One glutamate, on a strand of the target, stood out at this site: in the starting model it drew two positively charged binder side chains at once, a lysine and an arginine. The target was the nucleotide exchange factor GrpE from Lactobacillales, a partner of the chaperone DnaK, and the sequence used may be a single domain of it. The binder was a nanobody of 114 residues.

Target sequence: ISNIQKRNAKERQDAAKYRSQSLAQNLLNVIDNLERAIASPSESEDAQNLKKGIEMVYESFLYALKEEGIEEIDALDQPFDPTLHHAVQTVPVEEGQEADLVVQVYQKGYKLKDRVLRPAMVIVSQ

Starting nanobody sequence: QVQLVESGGGLVQAEGSLRLSCLVSGDLFSGAKLGWYRQAPGKQREFVARIRTPDLIYYADSVRGRFTISKDNSKKTLYLQMGSLQPEDTAVYYCRLNYNTSYWGQGTQVTVSS

In silico complex, binder last:
């Protein structure tokens, strides 16, 4: 009985700590798509004004995620870390470059506090 | 094609201030992480500050409280306001744009005299 009560208390603590995990995982593609839209060329004044609005949405969204403890996994120019990164390709080490560095990020990764929601999909030097 | 051009460096006395600017061409500015790095003679390039949005800012411990990073999406310009400068802040300061890979500027010299 005491062991059951301790287990139940831990489960409640974990549930509260990570309550936004499922929603956050489903929203990561929204971040990706907003960034893609912002990076699109815009030539007309109307398109540039719309892009400013999209930029405000993007920044507000990232702020809301930060307030829930959701942060980007740092990857580019960092040592490869298989607990945080997923290597989708390797490239030869270039002169003056260290091996096992993340040289490109194909898709950004995110974590909720200490739990990985999605690893960064990266290209690594070897 | 992305190009980054730093400006605002120069010679300043200890405890003085400088404001660095980095003008970025192309369309990646608003959605990228932007940062400042510095390299003193004979040392490796080190991180100074990084911004993704006005609410997602990081500083190296050595500059926290003295330097302020900011950006202007309309002008595609990254800034570094440097205050309470010390001789150990002397370095070439580099602007970095981080999107899918890193893009670097050519750097601007900051020299802090005692």

All structures and binding outcomes given here were computed by a structure prediction model; none was measured. Numbering ran sequentially along each chain and did not follow an antibody scheme.

The glutamate was target E72, paired with binder K33 (CDR1) and R52 (CDR2). R52 also paired with target E35, and K33 with target D74. Further acids, E55 and E59 on a helix and D77 in a loop, made much of the surface negative, although target K51, K66 and K108 broke the pattern. Among them lay greasier spots: I38, A39, L62 and L76. Binder D27, in CDR1, paired with target K51. In CDR3, binder N100 made a backbone-to-backbone hydrogen bond with target V105. Each variant below was built on the working design, meaning the best design up to that point.

## Variant 1: D27N/Y99V

For D27N/Y99V, predicted affinity was far lower, and the starting design remained the working design. D27 (CDR1) had packed against target S40 and P41 and formed a salt bridge with target K51. Y99 (CDR3) had made only slight contact with target E35, A39 and K108. The model settled on no reliable placement for the variant, so its new contacts could not be read. Asparagine carries no charge to pair with K51, which may have contributed, but the two replacements were not separated.

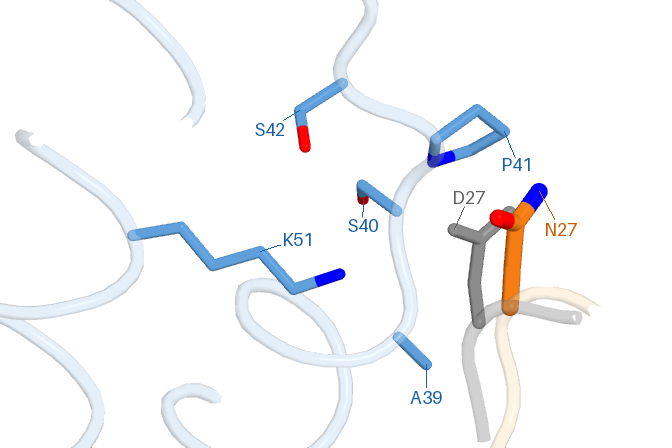
D27N, with the old side chain in gray, the new one in orange and target residues A39, S40, P41, S42 and K51 in blue; the variant is laid onto the earlier design's pose. Dashes in these pictures mark polar contacts in a single prediction; a bond that most other predictions lack is treated as absent in the text.

## Variant 2: D27Q/T53S

D27Q/T53S was much less likely to bind, by the model, and was not carried forward. Glutamine at position 27 is longer than asparagine but equally uncharged, so it too could not replace the salt bridge to target K51. T53 (CDR2) had packed on target E59 and L62, and serine offers slightly less surface there. Again no dependable pose emerged. The lost charge at position 27 was a plausible cause, not an isolated one.

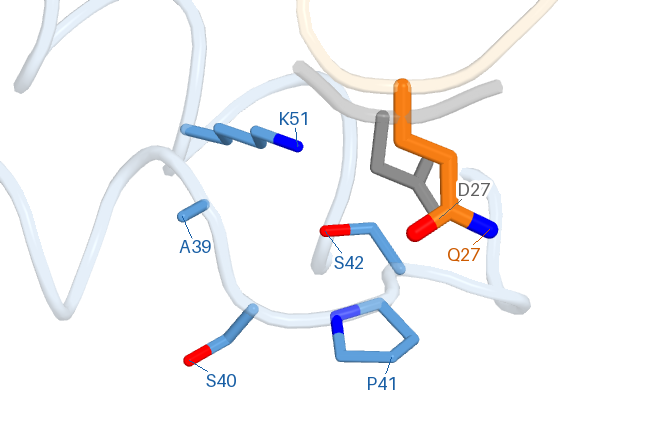
D27Q beside target residues A39, S40, P41, S42 and K51.

## Variant 3: S30R/G31S/S102E

The model gave S30R/G31S/S102E a large predicted loss, leaving the working design as it was. In CDR1, S30 had hydrogen-bonded to target E55 and packed on it, while the backbone of G31 had hydrogen-bonded to target Y58. In CDR3, S102 had hydrogen-bonded to target D77. A glutamate at 102 would bring negative charge towards that aspartate, a likely penalty. Arginine at 30 might have been expected to suit E55, but no trustworthy placement was available to test the idea.

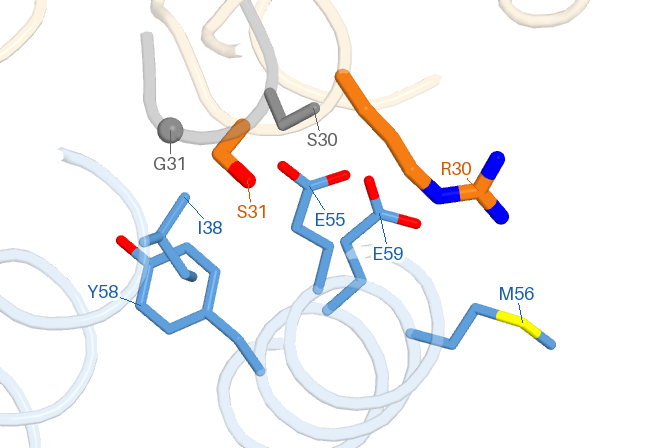
S30R and G31S near target residues I38, E55, M56, Y58 and E59.

## Variant 4: K33F/R52I/T53L

Predicted affinity fell sharply with K33F/R52I/T53L, and the working design did not change. K33 and R52 had supplied both positive partners of target E72; K33 also paired with target D74, and R52 with target E35. T53 had packed on target E59 and L62. Three oily side chains replaced them, and the model found no confident arrangement. Removing both positive charges from an acidic area probably hurt, though the contribution of each replacement stayed unknown.

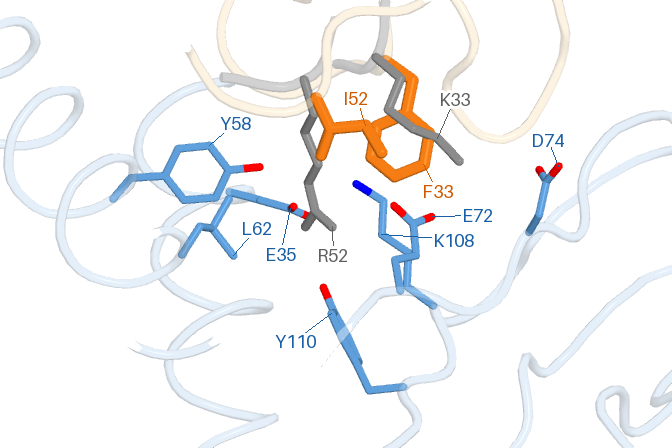
K33F and R52I near target residues E35, Y58, L62, E72, D74, K108 and Y110, with the variant laid onto the earlier design's pose.

## Variant 5: R52H/N98V/S102I

R52H/N98V/S102I was far less likely to bind, by the model, so the starting design stayed in place. R52 had paired with target E35 and E72, hydrogen-bonded to target Y58 and Y110, and packed on target L62. Histidine is shorter and usually uncharged. In CDR3, N98 had packed on target L76, and S102 had hydrogen-bonded to target D77, which isoleucine's side chain cannot do. With no settled pose, the loss could not be assigned to any one position.

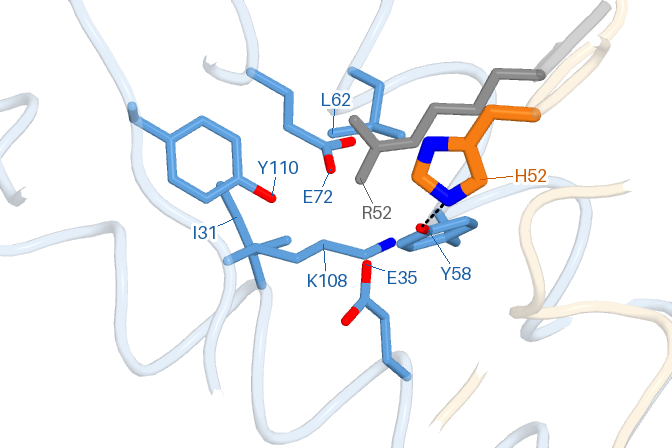
R52H near target residues I31, E35, Y58, L62, E72, K108 and Y110.

## Variant 6: T53A/N100Q

With T53A/N100Q, predicted affinity was higher, and this variant became the working design. A53 (CDR2) still packed on target E59 but no longer on L62. Q100 (CDR3) kept the backbone-to-backbone hydrogen bond with target V105, as expected of a contact that does not depend on the side chain. Elsewhere, binder K71, in the framework, gained a salt bridge with target E59, while K33 stopped packing on target E72. The new charge pair may have helped; neither replacement could be credited alone.

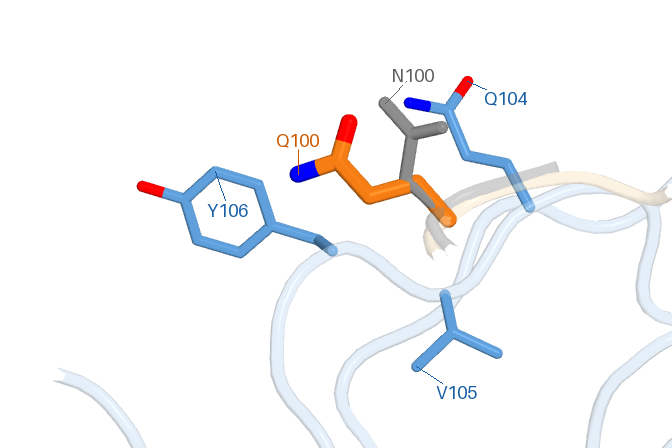
N100Q beside target residues Q104, V105 and Y106.

## Variant 7: K33I/Y99Q

K33I/Y99Q brought a large predicted loss and was dropped. In the working design, K33 held a salt bridge with target E72, and Y99 lightly touched target E35, A39 and K108. Isoleucine cannot pair with an acid, and glutamine lacks tyrosine's aromatic ring. The model was unsure where the variant sat, so which of these mattered more remained open.

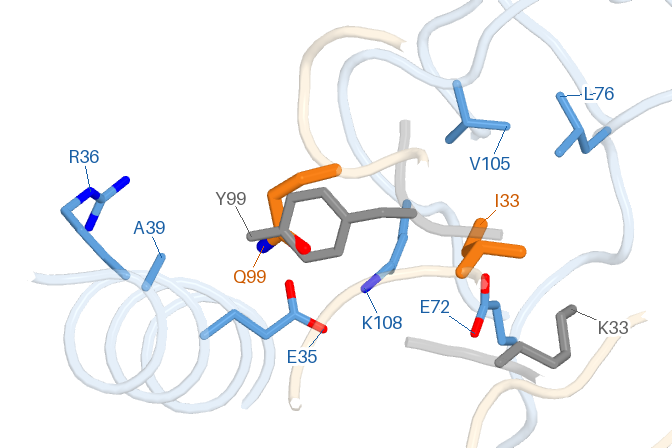
K33I and Y99Q near target residues E35, R36, A39, E72, L76, V105 and K108.

## Variant 8: N98D/Q100I

N98D/Q100I was less likely to bind, by the model, and the working design was retained. The binder took up a different pose. D98 only grazed target L76, where N98 had packed. I100 lost the backbone pairing with target V105 and packed instead on target E35, I38 and Y58. New oily contact did not make up for the change as a whole. Because the entire pose moved, the contacts could not show which replacement was responsible.

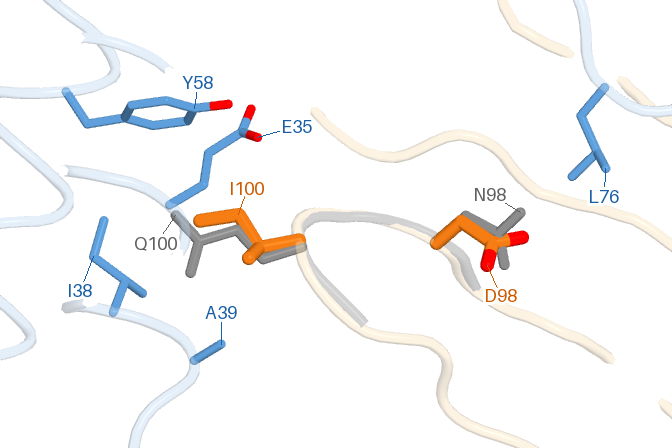
N98D and Q100I near target residues E35, I38, A39, Y58 and L76, with the old binder laid onto the new pose.

## Variant 9: K33Q/R52T

Predicted affinity was lower for K33Q/R52T, which did not go forward. Both new side chains hydrogen-bonded to target E72, so the glutamate kept partners but lost its salt bridges. Q33 also packed on target V105. The pose shifted: L28 now packed on target A39, and G31's backbone bonded to target K108 in place of Y58, while A53 and P54 came away from target E59. Neutral hydrogen bonds were perhaps a weaker substitute for two charge pairs, but the shift blurred the comparison.

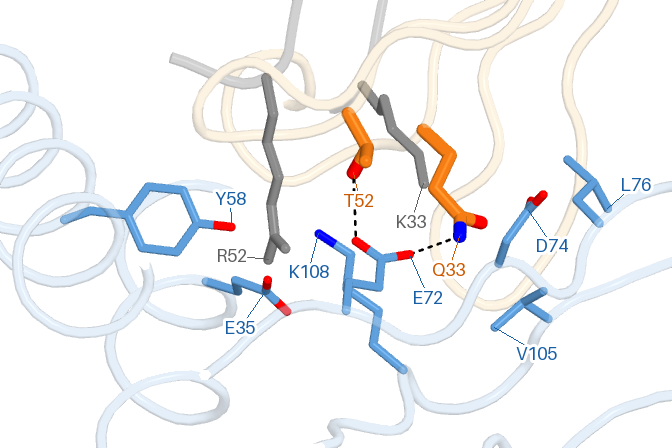
K33Q and R52T near target residues E35, Y58, E72, D74, L76, V105 and K108.

## Variant 10: S30V/G31I/Y58K

S30V/G31I/Y58K gave a predicted gain and became the new working design. V30 gave up the hydrogen bond to target E55 but packed on both E55 and E59. I31 packed on target E35, I38, A39 and Y58, and its backbone bonded to K108. Binder residue 58, in CDR2, had no steady target contact before or after. Y99 gained a hydrogen bond to target E35 and packed on K108, whereas K33 lost its salt bridge with E72. The greasy surface added in CDR1 was a reasonable explanation, though the three replacements came together.

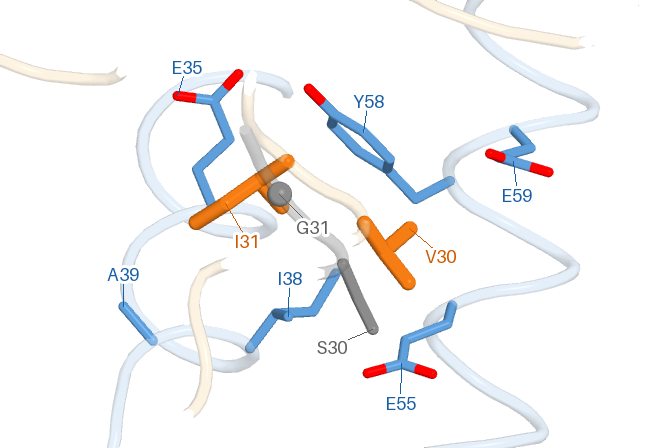
S30V and G31I near target residues E35, I38, A39, E55, Y58 and E59.

## Variant 11: R52I/N98E

R52I/N98E was more likely to bind, by the model, and replaced the working design. This happened even though R52 had paired with target E35 and E72: I52 barely reached target E59 and L62. E98 packed on target L76, as N98 had. K33 regained its salt bridge with E72, and L56 (CDR2) packed on target L62. R52 had also sat close to the like-charged target K108, so its removal may have relieved some repulsion. The gain still belonged to the pair of replacements.

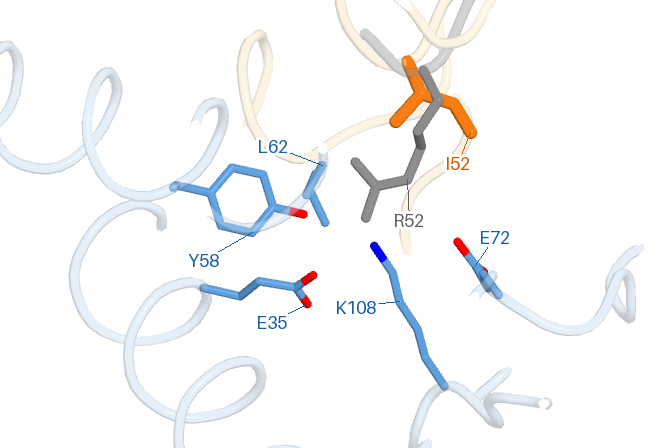
R52I near target residues E35, Y58, L62, E72 and K108.

## Variant 12: K33T/P54S

Predicted affinity was about the same for K33T/P54S, and the working design was kept. K33 had paired with target E72 and D74; T33 only brushed E72 and L76. S54's backbone bonded to target K66, a contact that D55's backbone gave up. The pose shifted, with V30 packing on target Y58 and binder Y37 hydrogen-bonding to target D77, while D55 lost Y63 and L56 lost L62. These gains may have balanced the missing charge pairs.

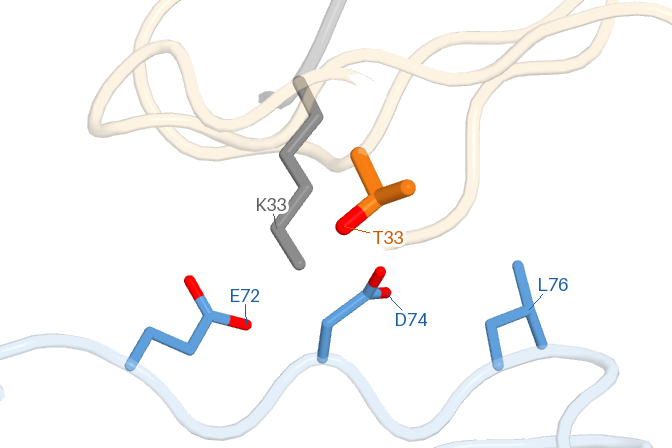
K33T near target residues E72, D74 and L76.

## Variant 13: P54S/D55G

P54S/D55G carried a predicted loss and was set aside. D55 (CDR2) had packed on target Y63, with its backbone bonded to target K66; G55 barely met K66. L56 came away from target L62, and K71 lost its salt bridge with E59, despite new packing by V30 and A53 on target Y58. Glycine has no side chain to pack, a likely part of the loss. P54S had been tolerated alongside K33T, which made it the less likely culprit.

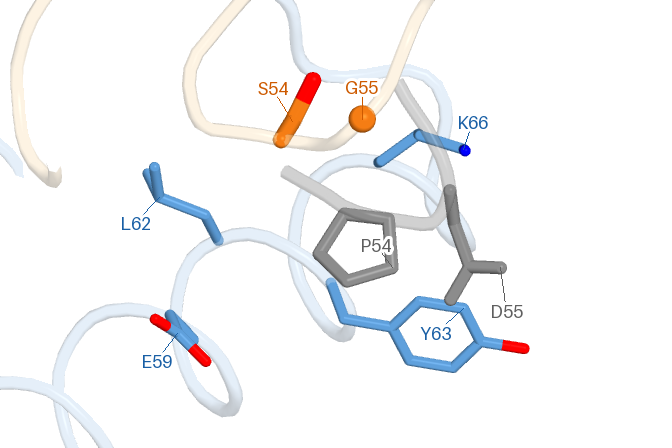
P54S and D55G near target residues E59, L62, Y63 and K66.

## Variant 14: D55W/T101I

D55W/T101I left predicted affinity essentially level, so the working design stayed. W55 packed on target E59, L62, Y63 and K66, a broader patch than D55 had covered, but the backbone hydrogen bond to K66 was gone. In CDR3, I101 packed on target Q104, where T101 had only skimmed L76 and V103. Large side chains evidently fitted the model here, yet the extra contact brought no predicted advantage.

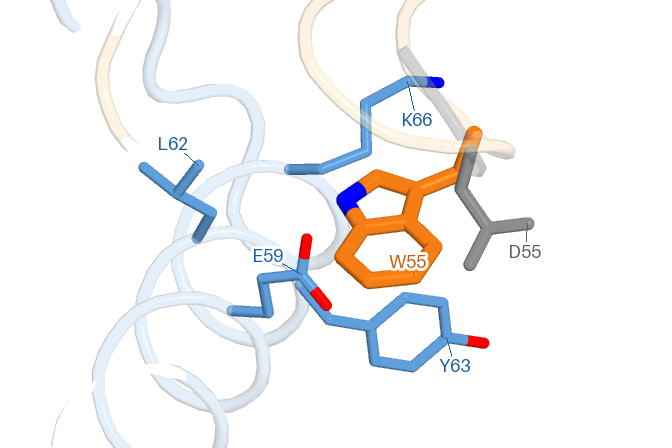
D55W near target residues E59, L62, Y63 and K66.

## Variant 15: P54S/L56G

By the model, P54S/L56G was less likely to bind, and it was not adopted. L56 had packed on target L62 and on the carbon chain of K66; G56 merely touched K66. S54 moved onto L62, but D55 lost its packing on target Y63. Removing leucine's bulk probably cost more than serine recovered, although the two replacements were tested only together.

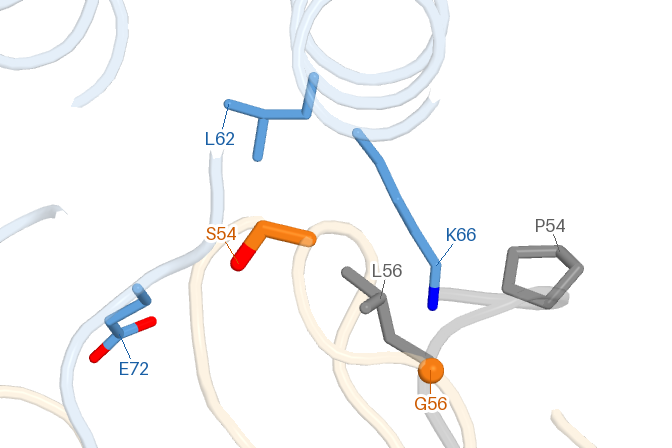
P54S and L56G near target residues L62, K66 and E72, with the old binder laid onto the new pose.

## Variant 16: D27L/V30I/Y99V

Predicted affinity dropped steeply for D27L/V30I/Y99V, and the working design was unaffected. D27 had packed on target A39 and paired with K51; V30 had packed on target E55 and E59; Y99 had hydrogen-bonded to E35 and packed on K108. Leucine cannot pair with K51, nor can valine's side chain hydrogen-bond to E35. Either loss might have mattered, but no firm pose existed to separate them.

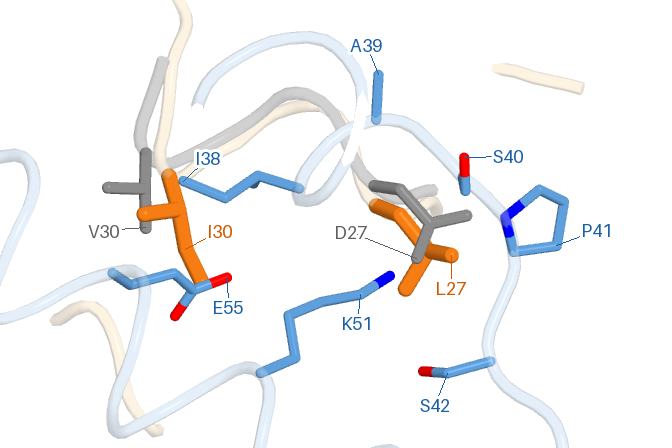
D27L and V30I near target residues I38, A39, S40, P41, S42, K51 and E55, with the variant laid onto the earlier design's pose.

## Variant 17: K33E/E98N

K33E/E98N produced a predicted loss and went no further. E33 packed on target L76 but put a negative charge close to target E72, where K33 had formed a salt bridge. N98 still packed on L76, much as E98 had. Repulsion at position 33 was therefore the likelier cause. L56 also lost its packing on target L62 and K66, which new contacts from V30 to Y58 and from Y37 to D77 did not offset.

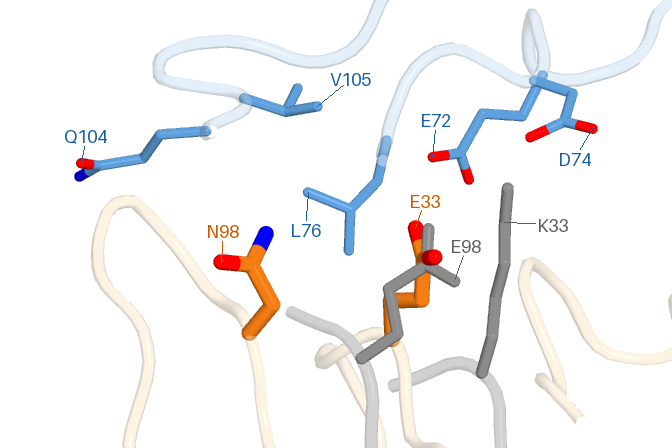
K33E and E98N near target residues E72, D74, L76, Q104 and V105.

## Variant 18: K33T/A53S/L56S

K33T/A53S/L56S showed no clear change in predicted affinity, and the working design held. T33 barely touched target E72, while S53 and S56 had no steady target contact, giving up E59 in one case and L62 and K66 in the other. V30 gained packing on target Y58, and Y37 again reached D77. The contacts did not fully explain why so many losses cost so little.

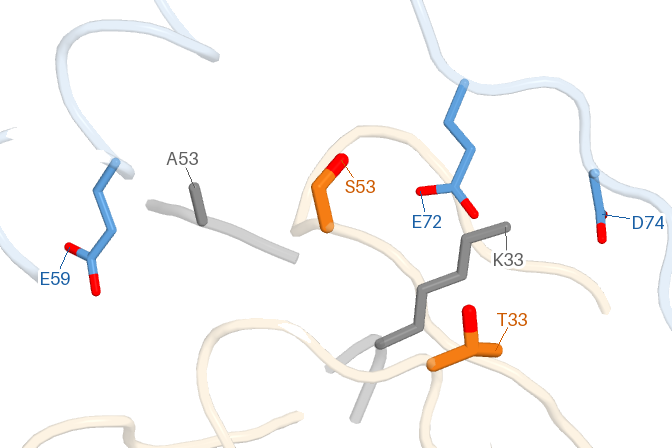
K33T and A53S near target residues E59, E72 and D74.

## Variant 19: V30I/Y99W

V30I/Y99W was far less likely to bind, by the model, and was rejected. This time the contacts could be read. I30 packed on target E55 but no longer on E59. W99 packed on E35 and K108 yet lost the hydrogen bond to E35, and I31's backbone lost its bond to K108. Tryptophan kept the aromatic character but not tyrosine's hydroxyl, a possible reason for the drop. These modest contact changes did not fully account for its size.

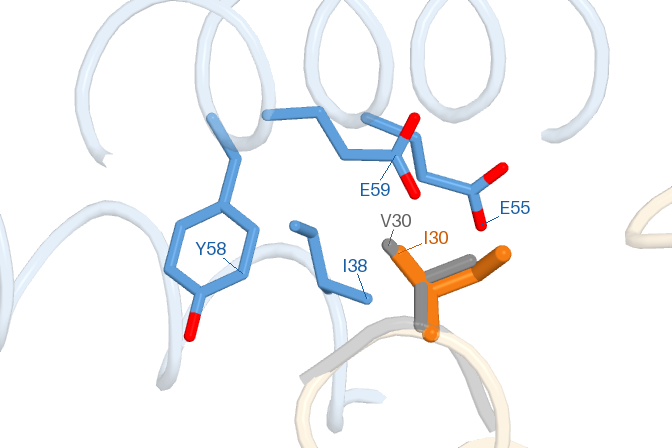
V30I near target residues I38, E55, Y58 and E59.

## Final design

The best design overall was the one set by R52I/N98E, with predicted affinity far higher than the start. It carried S30V, G31I, R52I, T53A, Y58K, N98E and N100Q.

Final nanobody sequence: QVQLVESGGGLVQAEGSLRLSCLVSGDLFVIAKLGWYRQAPGKQREFVARIIAPDLIKYADSVRGRFTISKDNSKKTLYLQMGSLQPEDTAVYYCRLEYQTSYWGQGTQVTVSS

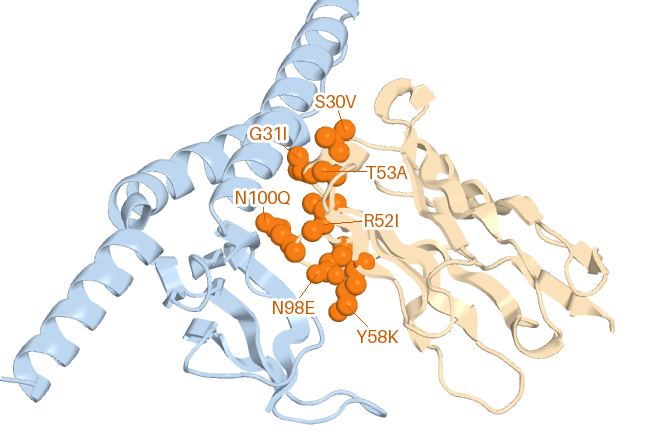
The whole final complex, with the target in pale blue, the binder in pale orange and the side chains that differ from the start as orange spheres.

## What this target wants from a binder

The predictions favored a greasy CDR1 flanked by charge. V30 and I31 covered the helix around target E35, I38, A39, Y58 and E59, and arrived with a gain. Nearby, an acid at position 27 suited target K51: asparagine, glutamine and leucine all came with large losses, though always beside other replacements.

Position 99 appeared to need tyrosine, which both packed and hydrogen-bonded in the final model. Valine, glutamine and tryptophan each accompanied a large loss, never alone. Position 100 mainly needed to keep its backbone pairing with target V105, which glutamine did.

Opposite target E72 and D74, lysine at 33 was a sound choice and threonine was tolerated, but glutamate was best avoided. Arginine at 52 proved dispensable once the rest of the interface had improved. Binder R50, K71 and R96 also paired with target D74, E59 and D77 in the final model, but were never varied.

In CDR2, positions 55 and 56 accepted quite different side chains, including tryptophan at 55 and serine at 56. Glycine at either accompanied a loss. The working advice was to match the target's acids with positive charge, respect its few lysines, fill the greasy helix surface, and leave D27 and Y99 alone unless a replacement can be tested singly.